# Substitutions in an antibody Fv designed against a Nocardioides SCP domain protein

Target, an SCP domain-containing protein from an unclassified Nocardioides: MFNNVLESAAVLLTNTKRALAGCRPLRINTDLRQAARNHSRRMAQAGVMSHQLPGEMRLGRRITASGYTGWTRVAENIAAGFNTAPRVMSAWWASYSHHRNIADCSLREIGIGVVWTGRRMYWTQDFGRR

Starting Fv: VH: QVQLVQSGAEVKKPGASVKVSCKASGYTFTGLTIHWVRQAPGQRLEWMGWINADDGYTKYSQKFQGRVTITRDTSASTAYMELSSLRSEDTAVYYCAGYKYDPKRGEIKEYWGQGTLVTVSS VL: DIQMTQSPSTLSASVGDRVTITCRASQSGFNIPAWYQQKPGKAPKLLIYDTSKLQSGVPSRFSGSGSGTEFTLTISSLQPDDFATYYCQQILGFLVTFGQGTKVEIK

Predicted structure:
Amino acid sequence: MFNNVLESAAVLLTNTKRALAGCRPLRINTDLRQAARNHSRRMAQAGVMSHQLPGEMRLGRRITASGYTGWTRVAENIAAGFNTAPRVMSAWWASYSHHRNIADCSLREIGIGVVWTGRRMYWTQDFGRR
Amino acid sequence: QVQLVQSGAEVKKPGASVKVSCKASGYTFTGLTIHWVRQAPGQRLEWMGWINADDGYTKYSQKFQGRVTITRDTSASTAYMELSSLRSEDTAVYYCAGYKYDPKRGEIKEYWGQGTLVTVSS
Amino acid sequence: DIQMTQSPSTLSASVGDRVTITCRASQSGFNIPAWYQQKPGKAPKLLIYDTSKLQSGVPSRFSGSGSGTEFTLTISSLQPDDFATYYCQQILGFLVTFGQGTKVEIK
Repeated sequence: MFNNVLESAAVLLTNTKRALAGCRPLRINTDLRQAARNHSRRMAQAGVMSHQLPGEMRLGRRITASGYTGWTRVAENIAAGFNTAPRVMSAWWASYSHHRNIADCSLREIGIGVVWTGRRMYWTQDFGRR
Repeated sequence: QVQLVQSGAEVKKPGASVKVSCKASGYTFTGLTIHWVRQAPGQRLEWMGWINADDGYTKYSQKFQGRVTITRDTSASTAYMELSSLRSEDTAVYYCAGYKYDPKRGEIKEYWGQGTLVTVSS
Repeated sequence: DIQMTQSPSTLSASVGDRVTITCRASQSGFNIPAWYQQKPGKAPKLLIYDTSKLQSGVPSRFSGSGSGTEFTLTISSLQPDDFATYYCQQILGFLVTFGQGTKVEIK
């Protein structure tokens, strides 16, 4: 099940961390959100955290297939097992590979998708620049 | 080492405008985020807004929205803060503060200008 | 609009004392507090950012903590150089707000 409240809170927190990094805020893009939601659903169904699940397109093609076209840069962070936006943001921020995506000042747009399975929460944070 | 040098003190009448400059010495101007902060005598620090030196993006405090304009000139390595419709309450020291974030190390390098006294009196 | 309230407004302490300054935000949320030190006639100096991360060159006797709407700056053993005014600052959604300040004076 998707959760608009958690997704919106995570966007706010992403932009708050970007302010710390000196980057402009990201705009919510509904195509990126759909791509992120689809990926979180697939991770939840598989019970596996991966940027590319079996039978899934790689990140750039997934994002294009969701309608986010003409992009020059995309990036993705994923997580599982965090029940709140502050907790997942803290985990991403503490990890350099995830932190680097959040603090990339070249990015312009964001979409976040969150799925709760009844036991575990899956998060996808997709970024873009057109 | 980056240093921020601000323009000199100014005396203005109510209703006028003031434009304070903040010149970065050295080659790192375009990597900075520059904030403007003021402090009236004996009062707290007040954040006015910021500008990204690379792309010119600005964000302003709600209190100053409509009266403040922050700009930069990359060829002169200089940021500007202009405050219009001055009142006696705008008498303060105005600081520019630049910082550069290093995401690899998670560190901030921060630099402050010396401050510019703006006095608004009849 | 987020308002920041510091307590106490003034604090008298001796060298060696443990000093705690509290900052309360008017809104619960995902605040990123920072702490600044300012001496008379000088620009502020960043001590702590992102709640608890110590700025390079700041002594380890300074620490920050907190969550939700309450955040603290602690000086574990006050030194002569630490008599100053301290400001909390927070960022939420690119808006920046300072507290009113806490003056730490020699007892």

The site centered on a target helix running through L12, T16, K17 and L20, and on the following loop, G22 to P25. Helical residues including W93, Y96 and H99 lay alongside. At the start, the light chain covered much of the first helix, heavy CDR-H2 met the loop, and CDR-H3 reached toward W93 and H99.

Residues were numbered sequentially along each chain, and heavy or light marks an antibody residue. All structures were computer models, and all effects on binding were predicted from them, not measured.

## 1. Heavy T33S

With heavy T33S, predicted affinity increased, and the substitution was kept. Threonine and serine both only grazed target G22 from CDR-H1, while light F94 lost its contact with target R18. The contacts did not explain why removing a methyl group helped.

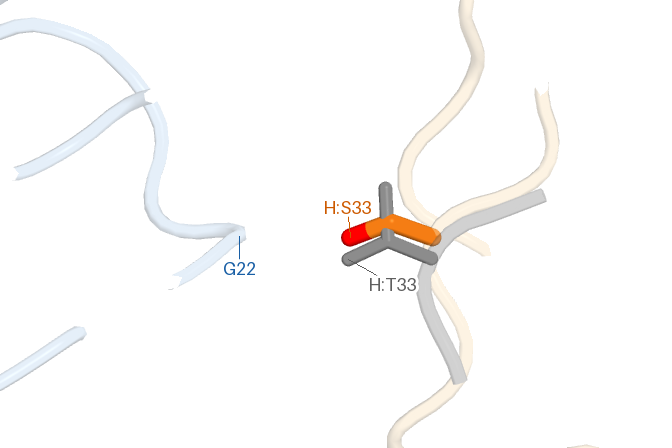
Heavy T33S near target G22, with the old side chain in gray, the new one in orange and target residues in blue. In every panel, a dashed line is a polar contact in that particular model; a bond that most other predictions lack is treated as absent in the text.

## 2. Heavy Y101W/light F94R

Heavy Y101W/light F94R came out far behind in the prediction and was dropped. Heavy Y101 had rested against target A21 and W93 and hydrogen-bonded to H99, while light F94 had covered target N15, A19 and C23 to P25. The variant could not be placed reliably. Losing the tyrosine hydroxyl or bringing a positive charge near target R24 could have been responsible.

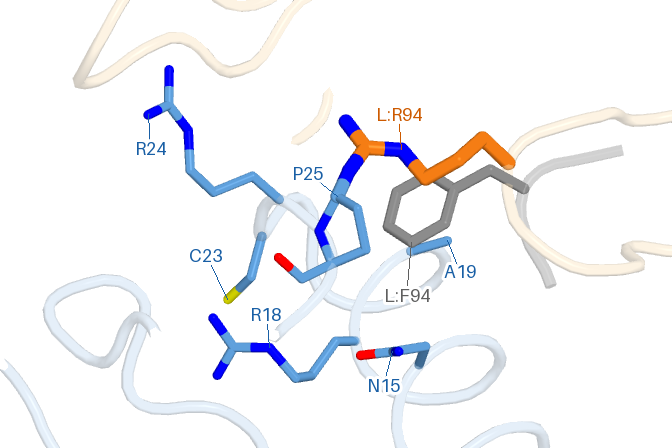
Light F94R with target N15, R18, A19, C23, R24 and P25.

## 3. Light D50G

Light D50G underperformed in silico and was discarded. The CDR-L2 aspartate had formed a salt bridge with target K17, accepted a hydrogen bond from W93 and lain against L20. Glycine kept none of these contacts, suggesting that the carboxylate helped anchor the light chain.

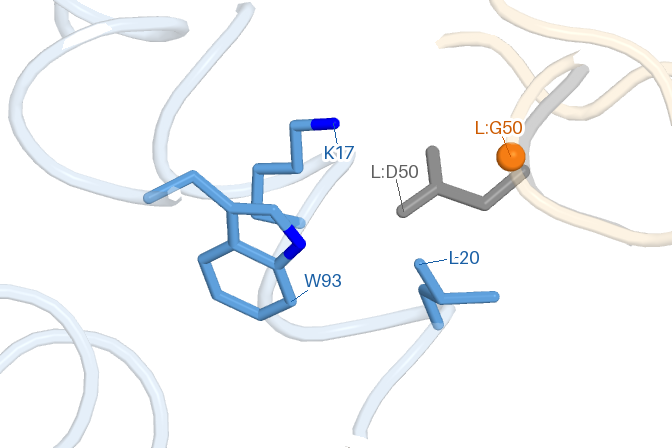
Light D50G with target K17, L20 and W93.

## 4. Heavy G106M

Predicted affinity was essentially unchanged by heavy G106M, so glycine stayed. Methionine reached target H99 from a CDR-H3 position that had made no lasting contact, but light I32 lost touch with target L20. The gain and loss may have canceled.

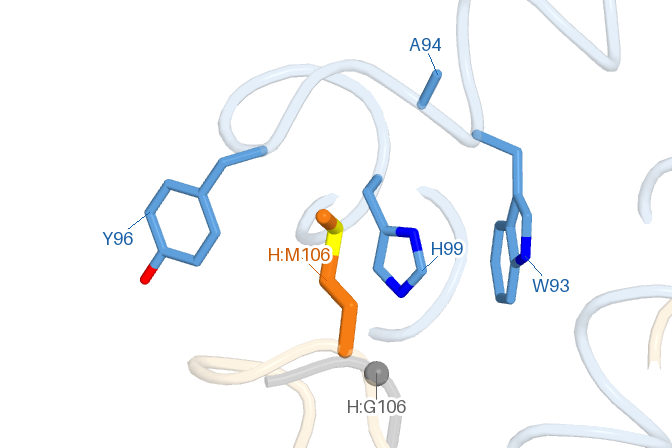
Heavy G106M with target W93, A94, Y96 and H99.

## 5. Heavy Y57W/P103H

The predicted effect of heavy Y57W/P103H was negative, and neither substitution was retained. Tryptophan lay on target R24 and P25 as tyrosine had. Histidine packed against target A103, where proline had only brushed Y96, H99 and A103, but heavy K104 lost its contact with target Y96. Replacing proline may have shifted CDR-H3, although the larger ring at heavy 57 could also have contributed.

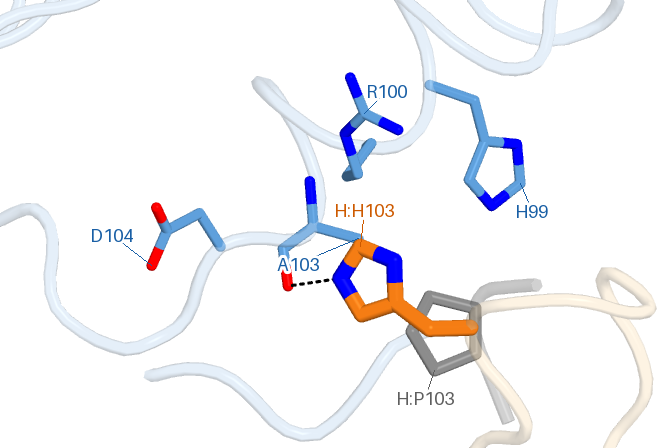
Heavy P103H with target H99, R100, A103 and D104.

## 6. Light F94E

Light F94E outperformed the best design so far in silico and was carried forward. Of the CDR-L3 phenylalanine's contacts with target N15, A19, C23, R24 and P25, glutamate retained only P25. An acid may have suited this arginine-rich region, but no salt bridge appeared. Alternatively, the bulky ring may have fitted poorly despite its broad contact.

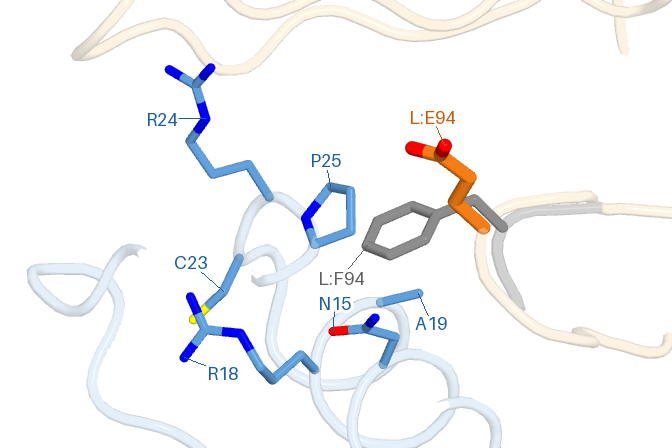
Light F94E with target N15, R18, A19, C23, R24 and P25.

## 7. Heavy P103V

Heavy P103V came out about level in the prediction and was not adopted. Valine packed against target R100 and A103, replacing proline's glancing contacts. Proline therefore seemed dispensable, but closer packing at this edge brought no evident benefit.

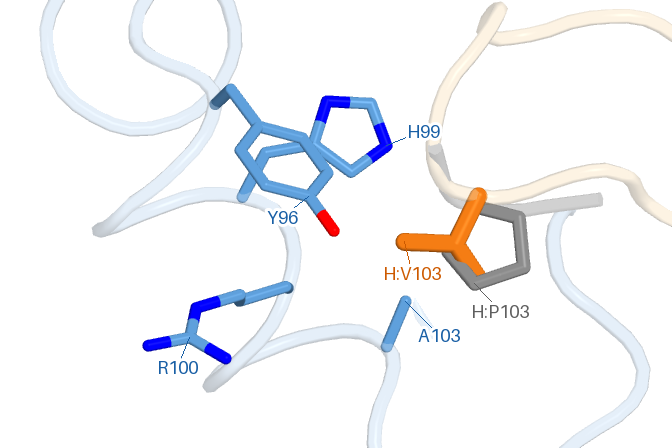
Heavy P103V with target Y96, H99, R100 and A103.

## 8. Light G29L

Light G29L was predicted to destabilize the complex, and glycine remained. It had just skimmed target L13 and P86, whereas leucine found no lasting contact, and neighboring light F30 lost target L12. CDR-L1 may have needed glycine's small size or backbone freedom to position that neighbor.

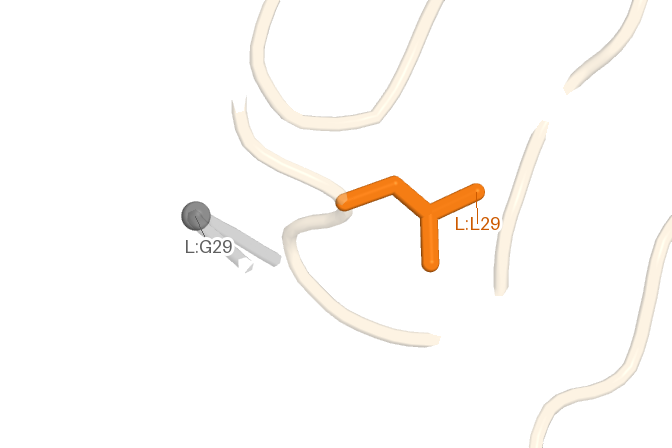
Light G29L, with the old binder laid onto the new pose and no target residue close enough to be drawn.

## 9. Heavy S33N/light I32K

Predicted affinity fell sharply with heavy S33N/light I32K, and the pair was set aside. Light I32 had lain across target T16, K17 and L20, and heavy S33 had grazed target G22. No dependable binding geometry emerged for the variant. Lysine would have replaced a nonpolar contact with a positive charge beside target K17, a plausible cause, though the larger asparagine was not tested separately.

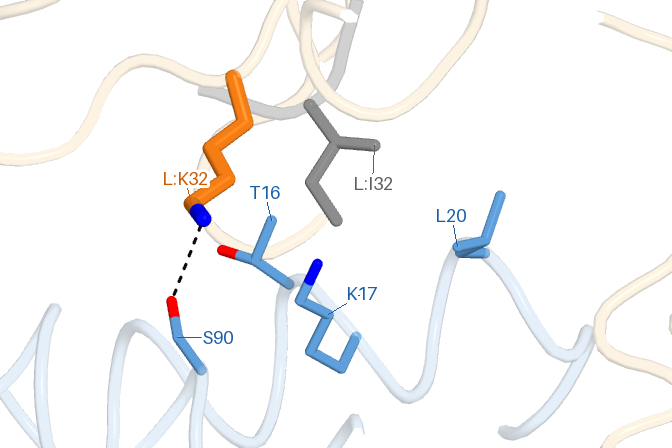
Light I32K with target T16, K17, L20 and S90.

## 10. Heavy Y57F/Y101K

Heavy Y57F/Y101K underperformed badly in silico and was dropped. The modelled complex was too uncertain to show new contacts. Phenylalanine preserved a ring that could cover target R24 and P25, but lysine removed the one that had met target A21, W93 and H99. As in trial 2, a large loss accompanied replacement of heavy Y101, again with another substitution present.

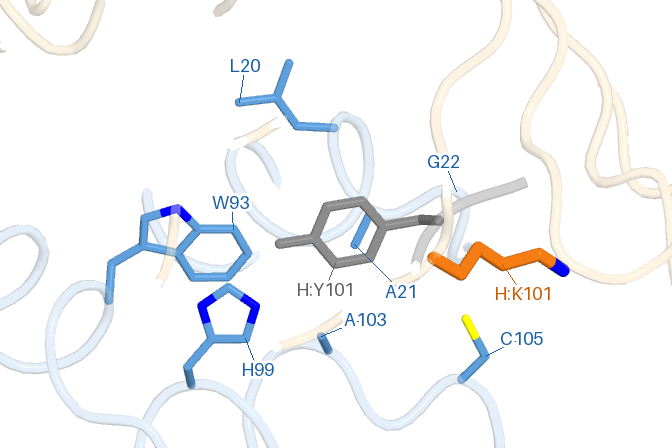
Heavy Y101K with target L20, A21, G22, W93, H99, A103 and C105.

## 11. Light G29S/D50F

Light G29S/D50F had a strongly negative predicted effect and was not kept. Its position on the target was unresolved. Phenylalanine could supply neither the salt bridge to target K17 nor the hydrogen bond to W93, and serine replaced the glycine near target L13 and P86. Other single substitutions at both positions had already lowered predicted affinity, so both may have contributed.

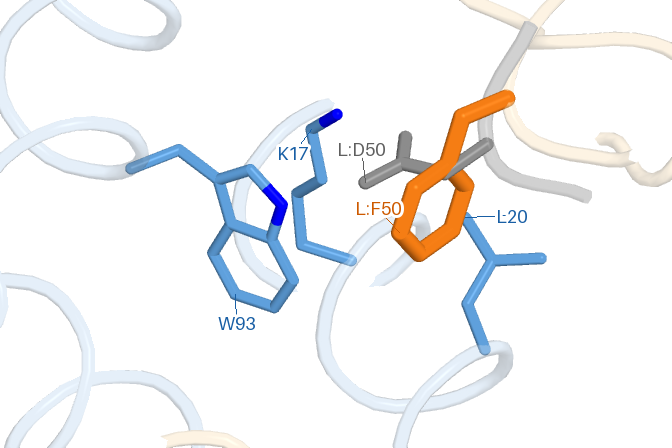
Light D50F with target K17, L20 and W93.

## 12. Light F30L/E94S

Light F30L/E94S came out ahead in the prediction and became the best design so far. Leucine kept phenylalanine's contacts with target A9, L12, L13 and P86, and serine kept glutamate's with P25. Light I32 lost target L20. These contacts explained neither the gain nor which substitution produced it. They did suggest that the nonpolar patch needed no aromatic partner and that light 94 needed no charge.

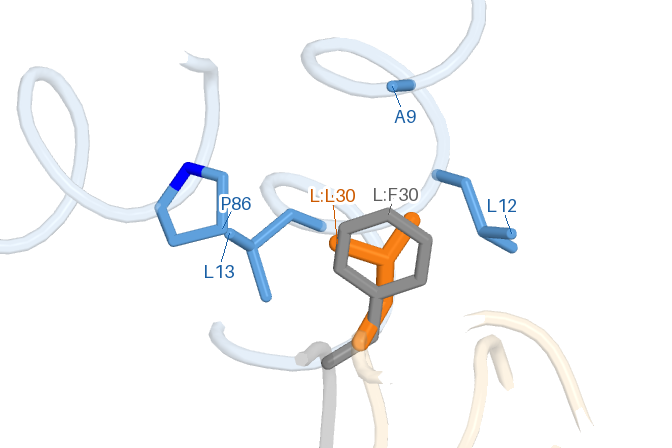
Light F30L with target A9, L12, L13 and P86.

## 13. Heavy Y57F

Heavy Y57F made no appreciable difference to predicted affinity, and tyrosine was retained. Both rings rested on target R24 and P25, so the hydroxyl appeared to add little. This pointed to heavy Y101K as the main problem in trial 10, although the light chain had since changed.

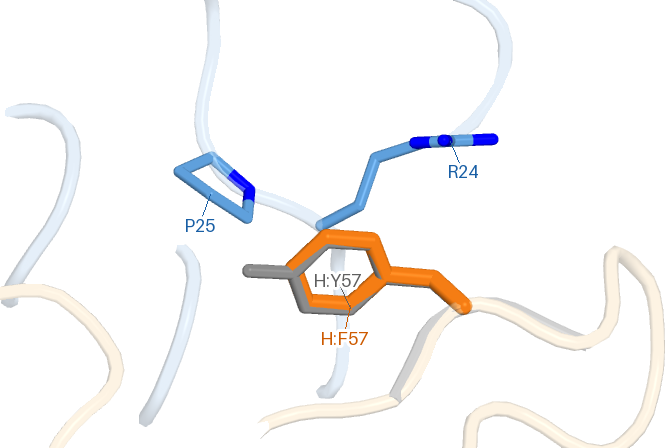
Heavy Y57F with target R24 and P25.

## 14. Light V96F

Light V96F was predicted to stabilize the complex and was carried forward. Valine had made no persistent contact from CDR-L3, whereas phenylalanine reached target A19. The larger side chain probably filled space over the alanine and buried more nonpolar surface.

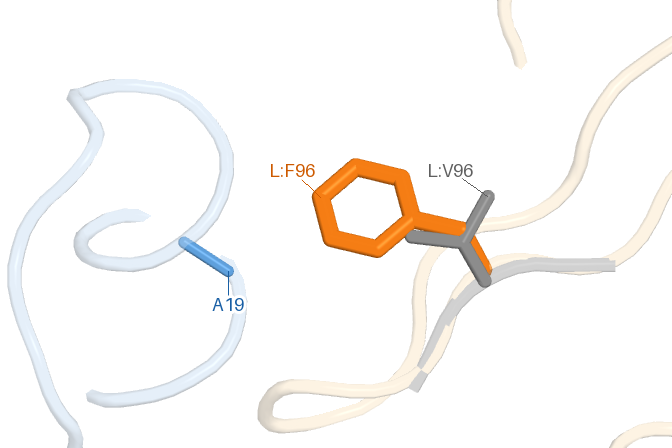
Light V96F with target A19.

## 15. Heavy Y57K

With heavy Y57K, predicted affinity decreased steeply, and the substitution was discarded. Lysine still touched target R24, but placed a like charge beside it and lost P25. Since phenylalanine had been tolerated, charge repulsion and loss of the flat ring were the likely causes.

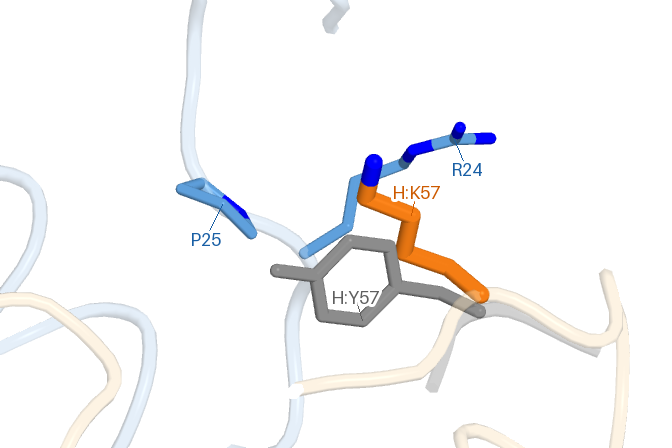
Heavy Y57K with target R24 and P25.

## The final design and what the target favored

The best design overall came from trial 14 and carried heavy T33S and light F30L/F94S/V96F. It far outperformed the starting Fv in silico, and its interface was modelled with confidence.

Final Fv: VH: QVQLVQSGAEVKKPGASVKVSCKASGYTFTGLSIHWVRQAPGQRLEWMGWINADDGYTKYSQKFQGRVTITRDTSASTAYMELSSLRSEDTAVYYCAGYKYDPKRGEIKEYWGQGTLVTVSS VL: DIQMTQSPSTLSASVGDRVTITCRASQSGLNIPAWYQQKPGKAPKLLIYDTSKLQSGVPSRFSGSGSGTEFTLTISSLQPDDFATYYCQQILGSLFTFGQGTKVEIK

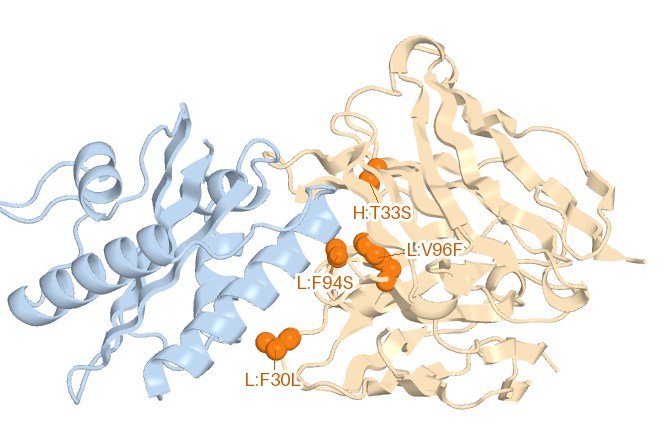
The whole final complex, with the target in pale blue, the Fv in pale orange and side chains that differ from the start as orange spheres.

Along the first target helix, the predictions favored nonpolar side chains: light L30 on target A9, L12 and L13, light I32 on T16 and K17, and light F96 on A19. They also favored an acid at light 50, bridging target K17 and W93. The best design had small residues at light 29, light 94 and heavy 33.

On the heavy chain, the predictions favored tyrosine or phenylalanine at position 57, over target R24 and P25. Less directly, they supported Y101, against target W93 and hydrogen-bonded to H99. Heavy D55 formed salt bridges with target R24 and R108, and heavy N52 and light G93 hydrogen-bonded to target G22 and T16 respectively, but none of these three positions was varied.

The predictions argued against removing the light D50 carboxylate, enlarging light G29, or placing positive charge beside target R24 and probably K17. Extra packing from heavy 103 or 106 brought no predicted gain.